# Exploring a nanobody interface with a Leptospira protein

Our target was the DUF7660 domain-containing protein from Leptospira.

Target sequence: MERKNVKSKKEFKLFLMELIEDYRQNKEMWECCDIETFLENILVYSEDIIGFYRNSNLDLNPEIASWQLFADILCGARIYE

Starting nanobody, numbered sequentially along the chain: EVQLVESGGGVVQPGGSLRLSCAASGFIFSLSRMYWYRQAAGIERELIASISYLGRTKYVDSVKGRFTISRDNSENTMYLQMNSLRAEDTGLYYCAKQGPPDSDDLNRGIRYYYWGQGTLVTVSS

A model of the two together, with the target as the first chain:
């Protein structure tokens, strides 16, 4: 699933629609299939997401809430455990 | 920087026991899922056990009931207790922690891991 700019509520809803479709089409690539495990992945990835921004040369401060941050956390929680 | 250092490997008779340790630093150990992998000669690394930050454990069938993964968050250390060892358990044992992805990794669903150097376990008479 390709990272997209998410700067509004409307764009976040479109991101969520794509995320749902990614789960339906590529379930085998998701690290977990149950809600508890996915919530755990969100927690642990939200702690380490600064590494994603450094590795990708992206200028985003994960200490400041934003639509982009929430989208990036959810996207990474598919594979980061 | 992330560092993982395994220890406790050695030579042991079939049916014997060993306890491996993985000393971790450079990340928040108490919030990390940790893994044990092993590699026999000529074979790809094999995941054998994992433990979540809440202590939930998973094992492959070949070690279930014989191996026990555990963690001590106050010591930043993960353990693998190996009982009833068999010749097929011979190999290099690695601890691992998943590292943060980059954009390419997310697009492709690729997982990146930090590895220790490995500790050798030999089960022979």
């Amino acid at each position: 699933m390709e990272r997209k700019n998410v700067k509004s509520k409307k764009e976040f809803k479109l991101f969520l629609m794509e995320l749902i479709e990614d789960y339906r089409q590529n379930k085998e690539m998701w690290e977990c299939c149950d809600i508890e495990t996915f919530l755990e992945n969100i927690l642990v990835y939200s702690e380490d997401i600064i590494g994603f921004y450094r590795n990708s040369n992206l200028d985003l401060n994960p200490e400041i809430a934003s639509w982009q941050l929430f989208a990036d956390i959810l996207c990474g929680a598919r594979i980061y455990e | 920087e992330v560092q993982l250092v395994e220890s406790g490997g050695g030579v042991v008779q079939p049916g014997g026991s060993l306890r491996l340790s993985c000393a971790a630093s450079g990340f928040i150990f108490s919030l990390s899922r940790m893994y044990w992998y092993r590699q026999a000669a000529g074979i790809e690394r094999e995941l054998i056990a994992s433990i979540s930050y809440l202590g939930r454990t998973k094992y492959v069938d070949s070690v279930k009931g014989r191996f026990t993964i555990s963690r001590d968050n106050s010591e930043n250390t993960m353990y693998l207790q190996m009982n009833s060892l068999r010749a097929e358990d011979t190999g290099l044992y690695y601890c691992a922690k998943q590292g943060p992805p980059d954009s390419d990794d997310l697009n492709r669903g690729i997982r990146y891991y930090y590895w220790g150097q490995g500790t050798l376990v030999t089960v022979s008479s």

Every structure here, like every gain, loss or tie, was computed rather than measured.

## The loops around the target's C-terminus and acidic helix

Our first candidate changed the binder's Gln98 to Tyr and Asp105 to Ile, both in CDR3, and was predicted to be detrimental to binding. Gln98 had hydrogen-bonded to the backbone of target Ile79 and Glu81 and rested against Tyr80, while Asp105 only grazed Ile79. The variant could not be placed reliably, so losing those bonds was only a possible explanation. The starting design remained our template, the design on which new swaps were made.

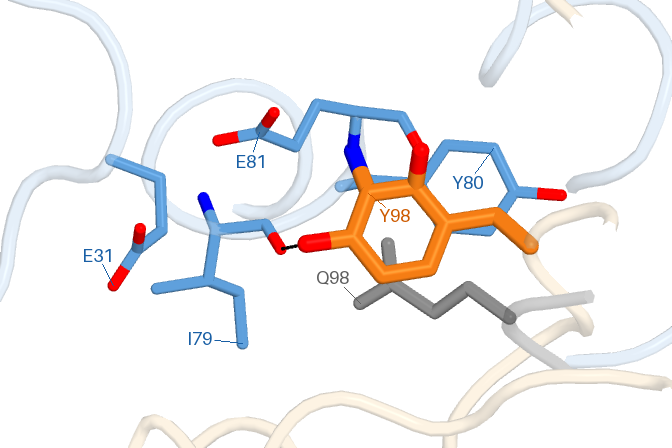
Gln98 to Tyr near target Ile79, Tyr80 and Glu81, with the old side chain gray, the new one orange and target residues blue. Throughout, dashed lines are the polar contacts of just the one model drawn; some don't hold up in repeat predictions, and the text doesn't count them.

The variant with Tyr53 to Arg in CDR2 and Arg108 to Ser in CDR3 brought no predicted gain or loss. Tyr53 had leaned on target Glu40 and Leu43; arginine made a salt bridge to Glu40 and a hydrogen bond to Asn41. Ser108 gave up a faint touch on target Met29, and binder Leu31 left target Glu47. New polar contacts may simply have offset lost packing, and we kept the template.

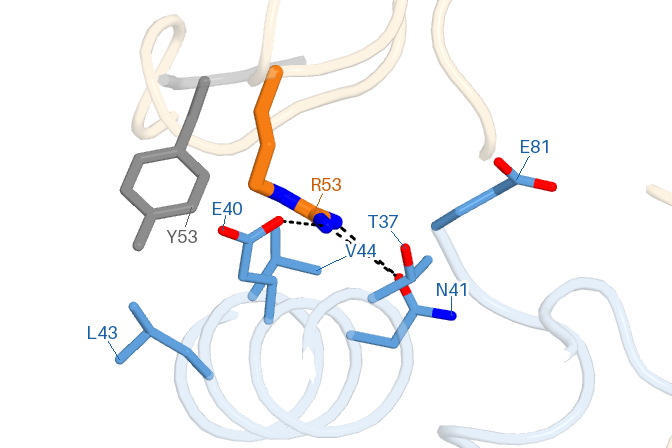
Tyr53 to Arg beside target Glu40, Asn41 and Leu43.

Through Phe29 to Ser, the binder was modified in CDR1, and its computed affinity rose sharply. The phenylalanine had found no stable partner, whereas serine hydrogen-bonded to target Glu47.

The effects spread. Binder Leu31 now met target Val44, Ser32 met target Tyr80, and Arg33 bonded backbone to backbone with target Glu81. Meanwhile, binder Tyr53 lost its packing and Lys97 lost its salt bridge to target Asp48. A small polar residue apparently let the nanobody settle differently against the acidic helix. This became the template.

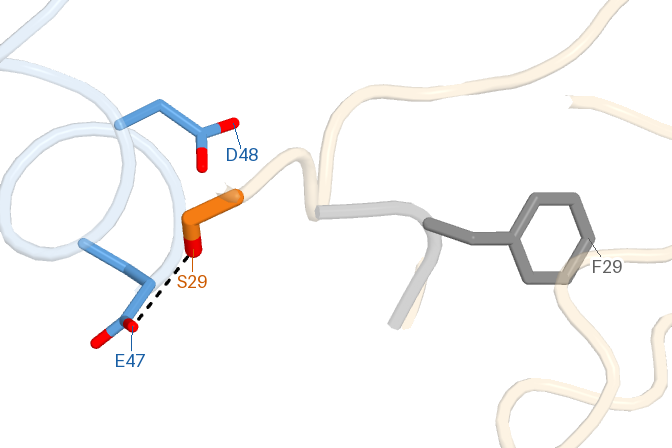
Phe29 to Ser near target Glu47 and Asp48, with the old binder overlaid on the new pose.

## CDR3 and the surface around target Phe52 and Ile79

Our model suggested that Ser103 to Ile, with Leu106 to Ile, enhanced recognition of the target. Ile103 gave up serine's side-chain hydrogen bond to target Ser56, kept the backbone bond, and nestled against Arg3, Phe52 and Ser56. Ile106 reproduced leucine's contacts, and binder Arg56 gained a salt bridge to target Glu36. Extra packing at 103 was a plausible reason, though neither swap was tested alone. We carried both forward.

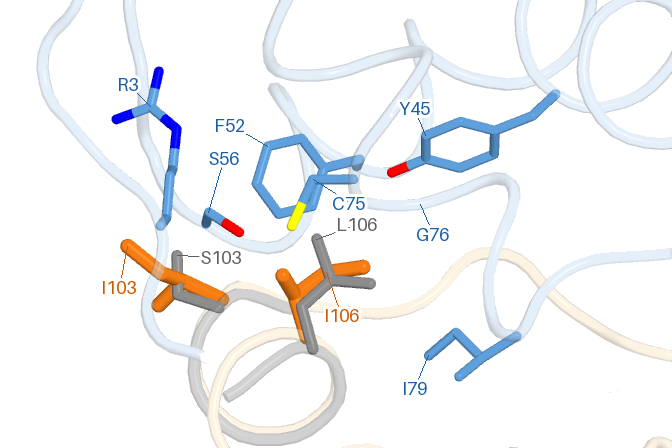
Ser103 to Ile and Leu106 to Ile among target Arg3, Phe52, Ser56 and Ile79.

Introduced into that template, Gln98 to Leu and Ile106 to Phe left predicted affinity conserved. Leu98 lay against target Tyr80 and Glu81 without glutamine's hydrogen bonds. Phe106 kept target Phe52 and reached Arg3, Tyr45, Cys75 and Gly76, but lost Ile79 and the backbone bond to Arg78. Broader packing perhaps paid for the missing bonds. Neither swap was retained.

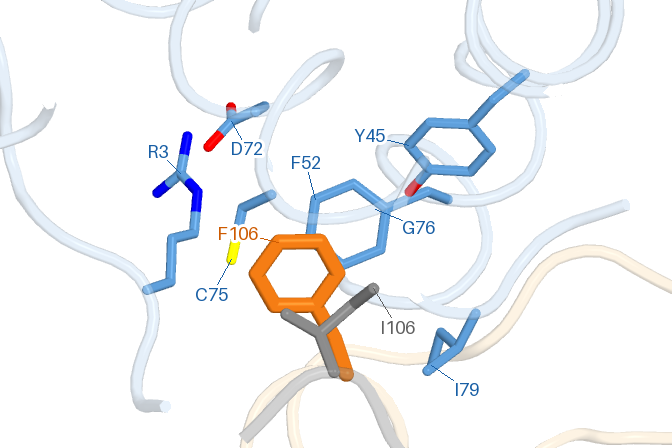
Ile106 to Phe among target Tyr45, Phe52, Cys75 and Gly76.

Applied to the same binder, Gly109 to Leu was predicted to be neutral. Glycine had only brushed target Met29 and Ile79, while leucine pressed against both, plus Asn26 and Arg78. So a larger footprint did not automatically help, and the template stood.

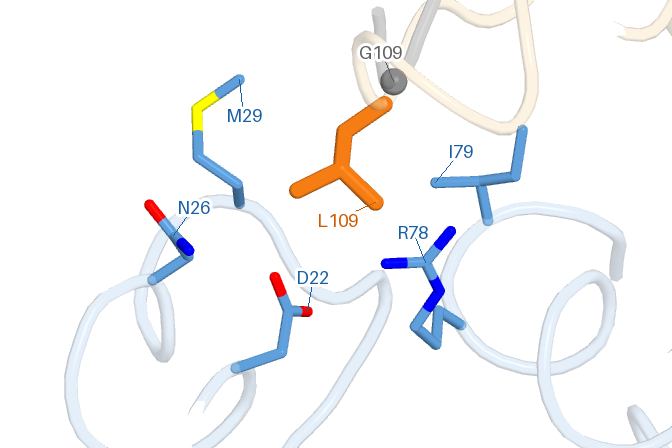
Gly109 to Leu near target Asn26, Met29, Arg78 and Ile79.

The Ile103 to Glu variant came out level in predicted binding. Glutamate still lay against target Arg3 and Phe52 and kept the backbone bond to Ser56, although binder Arg56 lost salt bridges to target Asp34 and Glu36. Glutamate's carbon stem may have stood in for isoleucine. We stayed with Ile103.

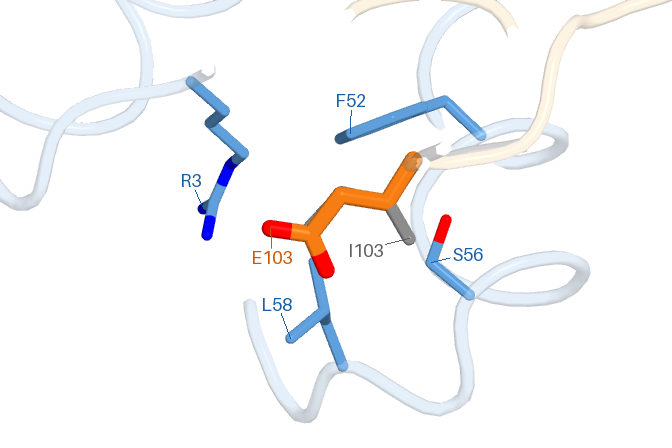
Ile103 to Glu beside target Arg3, Phe52 and Ser56.

With Phe27 to Tyr in CDR1 and Arg111 to Ile in CDR3, modelled affinity held steady. Tyr27 skimmed target Ile50, Gly51 and Arg54, where phenylalanine had made no lasting contact. Ile111 still touched target Glu31, but lost arginine's salt bridge there, its bond to the Met29 backbone and its contact with Ile79. That charge seemed dispensable in this pairing, and the template was unchanged.

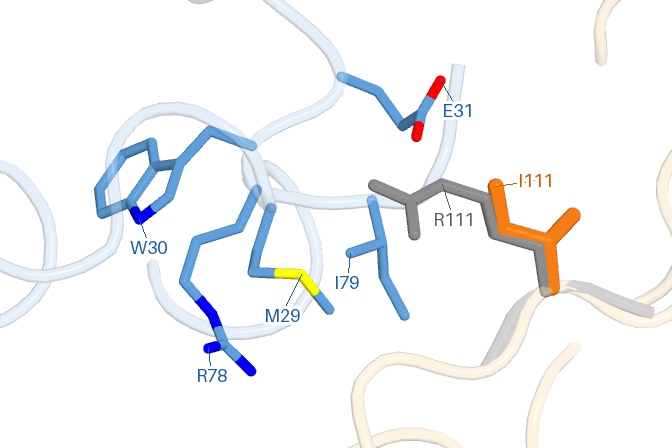
Arg111 to Ile near target Met29, Glu31 and Ile79.

Our model suggested that Pro100 to Asn, with Ile103 to Tyr, greatly hindered recognition. Asn100 preserved proline's contacts with target Gly51 and Asn55 and added a hydrogen bond to Tyr80. Tyr103 kept target Arg3 and the backbone bond to Ser56, but no longer packed against Phe52 or Ser56. A looser loop or an oversized ring could have been responsible, and we discarded the pair.

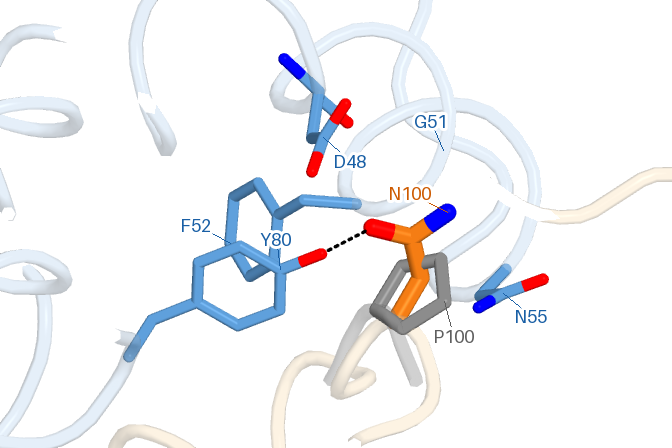
Pro100 to Asn among target Gly51, Asn55 and Tyr80.

Introduced together, Ile103 to Glu and Arg111 to Phe severely compromised predicted affinity and were dropped. Glu103 made the same contacts as when it was tolerated alone, which pointed to Phe111 or the combination. The ring touched only target Ile79, abandoning Met29 and Glu31. Since the tolerated Ile111 had still reached Glu31, that contact may have mattered more than the charge.

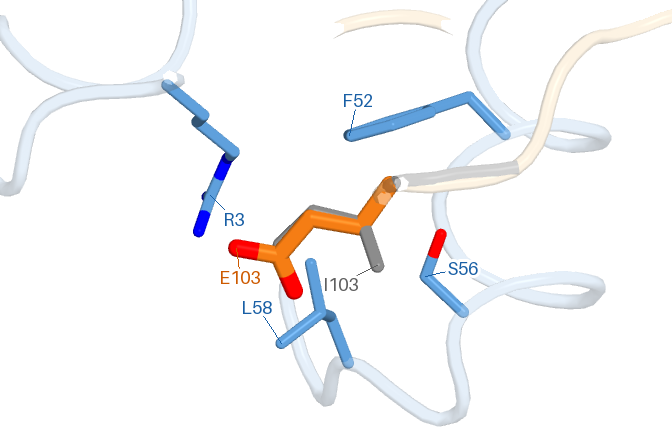
Ile103 to Glu with target Arg3, Phe52, Ser56 and Leu58.

Applied alone, Ile103 to Pro was predicted to be highly detrimental. Proline sat against target Phe52, Asn55 and Ser56, but lost Arg3 and the backbone bond to Ser56; binder Asp102 also left target Asn55. Proline has no backbone amide hydrogen to donate and restricts the chain's shape, either of which could explain the damage. Isoleucine stayed.

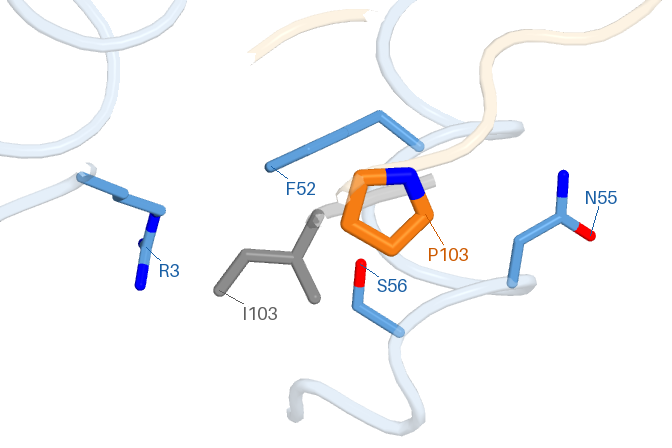
Ile103 to Pro beside target Arg3, Phe52, Asn55 and Ser56.

The variant with Tyr35 to Asp in CDR1 and Pro101 to Leu in CDR3 was one to drop, with far weaker predicted binding. Asp35 lost tyrosine's hydrogen bond to target Glu81. Leu101 kept target Tyr80 but traded Tyr45 for Ile79, and binder positions 100 and 101 lost their backbone bonds to target Asn55. With separate anchors disturbed, we could not blame either swap alone.

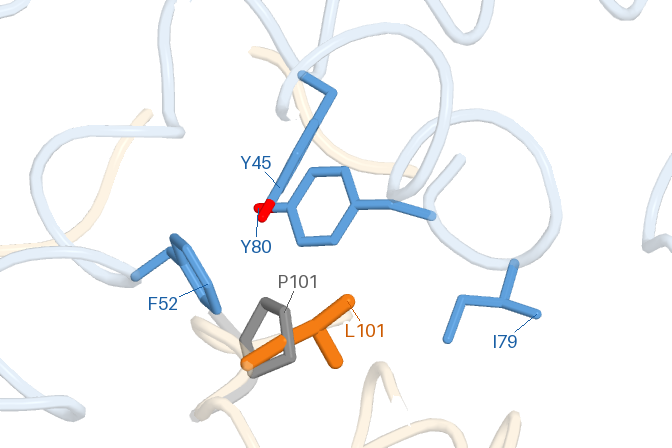
Pro101 to Leu among target Tyr45, Ile79 and Tyr80.

## The helix face around target Val44

When Leu31 to Lys modified CDR1, computed affinity held steady. Lysine kept leucine's contacts with target Val44 and Glu47 and added packing and a backbone bond at Asp48. Elsewhere, small gains came with losses, including binder Arg56's salt bridge to target Asp34. A positive charge beside these acids brought no evident advantage, so the template stood.

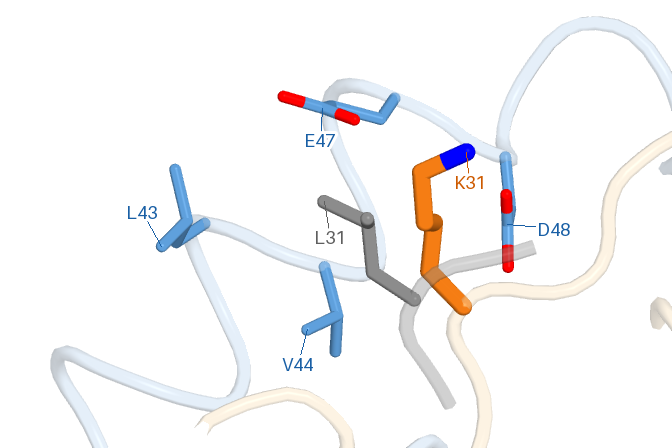
Leu31 to Lys near target Val44, Glu47 and Asp48.

Our model suggested that Leu54 to Tyr in CDR2, with Pro100 to Ala in CDR3, did not affect recognition. Position 54 kept target Leu43 while shifting from Glu40 to Val44, and alanine preserved proline's contacts with target Gly51 and Asn55. Binder Arg56 lost salt bridges to target Asp34 and Glu36, again without an overall penalty. Neither swap went forward.

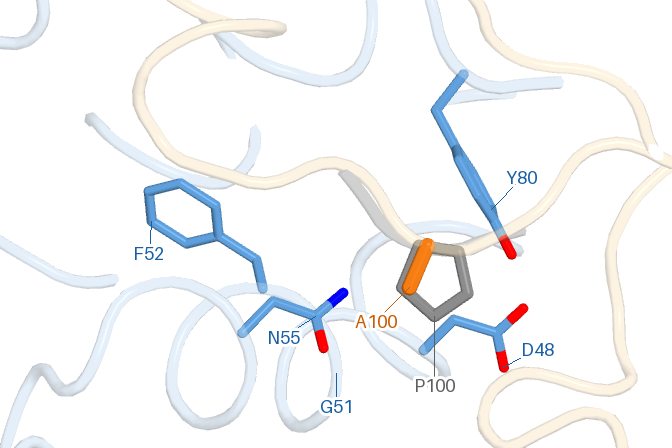
Pro100 to Ala beside target Gly51, Phe52 and Asn55.

Introduced into the binder, Leu31 to Asp in CDR1 and Asn107 to Lys in CDR3 improved predicted affinity. Asn107 had touched target Glu2 and bonded to the Arg3 backbone. Lysine added a salt bridge to Glu2 and bonded backbone to backbone with target Met1 instead.

Asp31 still rested on target Val44 and Glu47, despite placing like charges close together. The new salt bridge looked the likelier benefit, but no candidate isolated it. Both swaps entered the template.

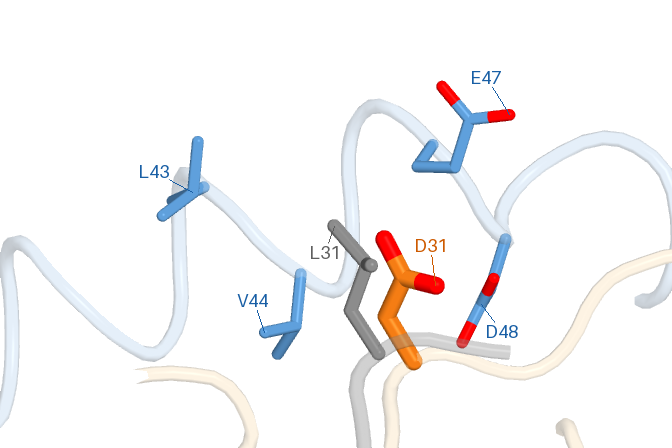
Leu31 to Asp near target Val44, Glu47 and Asp48.

## The CDR3 prolines beside target Asn55

Applied to this template, Pro101 to Leu and Arg111 to Val were predicted to be strongly detrimental. This time Leu101 kept proline's contacts and added target Ile79, which binder Ile106 lost. Val111 touched only target Ile79, giving up Met29 and Glu31. That echoed Phe111, but Leu101 had also appeared in a much poorer pair, so both remained suspects and were left behind.

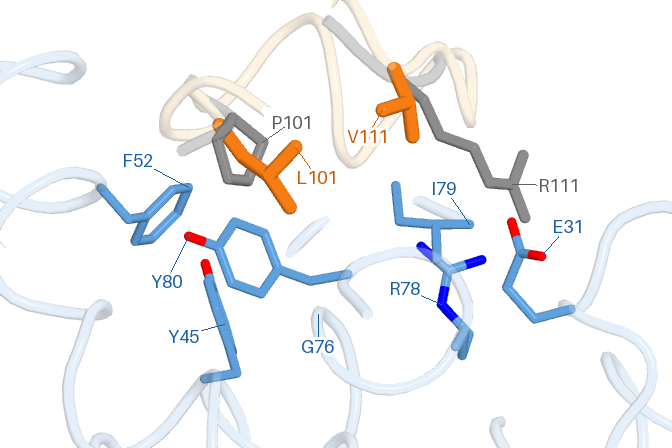
Pro101 to Leu and Arg111 to Val with target Glu31, Tyr45, Ile79 and Tyr80.

The Pro100 to Val variant showed neither gain nor loss in predicted binding. Valine held on to target Gly51 and Asn55 and also reached Phe52 and Tyr80, while binder Pro101 lost its backbone bond to Asn55. Proline's ring thus seemed unnecessary at 100, though the template kept it.

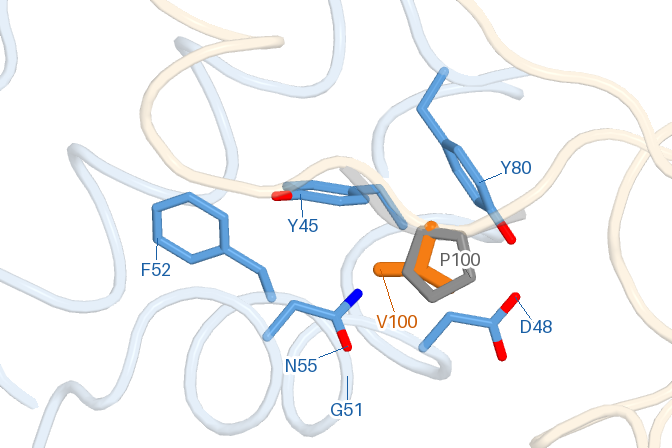
Pro100 to Val among target Gly51, Phe52, Asn55 and Tyr80.

Through Pro100 to Ala and Asp102 to Leu, the loop was modified again, and computed affinity fell steeply. Both positions kept their contacts, but binder Pro101 lost its bond to target Asn55, Ile103 its packing against target Ser56, and Arg111 its bond to target Met29. Alanine had been tolerated in a different background, casting suspicion on Leu102, although its own contacts did not explain the fall. We kept neither.

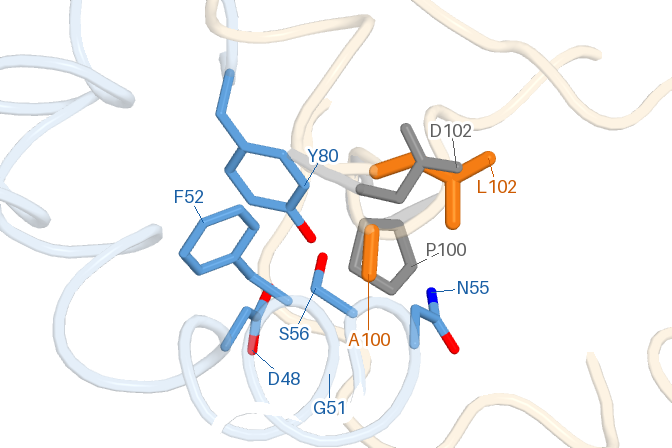
Pro100 to Ala and Asp102 to Leu near target Gly51, Asn55 and Ser56.

## The whole interface

The best design carried Phe29 to Ser, Leu31 to Asp, Ser103 to Ile, Leu106 to Ile and Asn107 to Lys. It was predicted to bind far better than the start, with a confidently modelled interface.

Final nanobody: EVQLVESGGGVVQPGGSLRLSCAASGFISSDSRMYWYRQAAGIERELIASISYLGRTKYVDSVKGRFTISRDNSENTMYLQMNSLRAEDTGLYYCAKQGPPDIDDIKRGIRYYYWGQGTLVTVSS

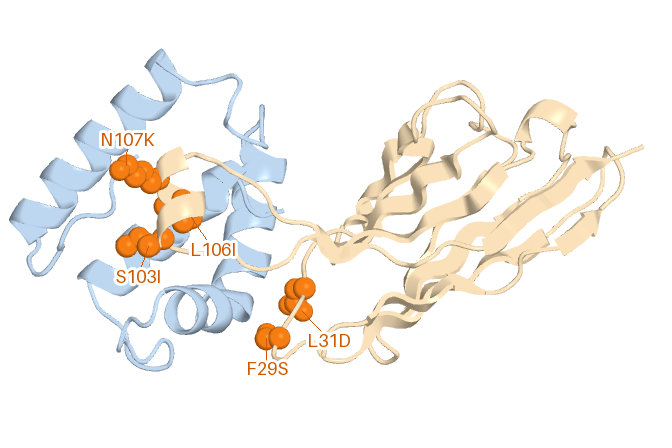
The final complex, with the target pale blue, the binder pale orange and side chains that differ from the start as orange spheres.

So what did this target want? In CDR1, the predictions favored a small polar serine at 29, facing target Glu47 and Asp48, the only gain traced to a single swap. Binder Arg33 and Tyr35 held the target's terminal Glu81, while Arg56 in CDR2 supplied a positive partner for target Glu40.

In CDR3, they favored backbone bonds from positions 100, 101 and 103 to target Asn55 and Ser56, with side chains able to pack at 103 and 106. The favored design also had Gln98 bonding to the target's C-terminal backbone, a positive residue at 107 beside target Glu2, and a side chain at 111 that reached target Glu31.

The predictions argued most directly against proline at binder position 103. From paired swaps only, they also cautioned against Asp35, Tyr98, Asn100, Leu101, Leu102, Tyr103, Ile105, and phenylalanine or valine at 111. Extra packing often changed little, so preserving the fit of CDR3 appeared more valuable than enlarging its footprint.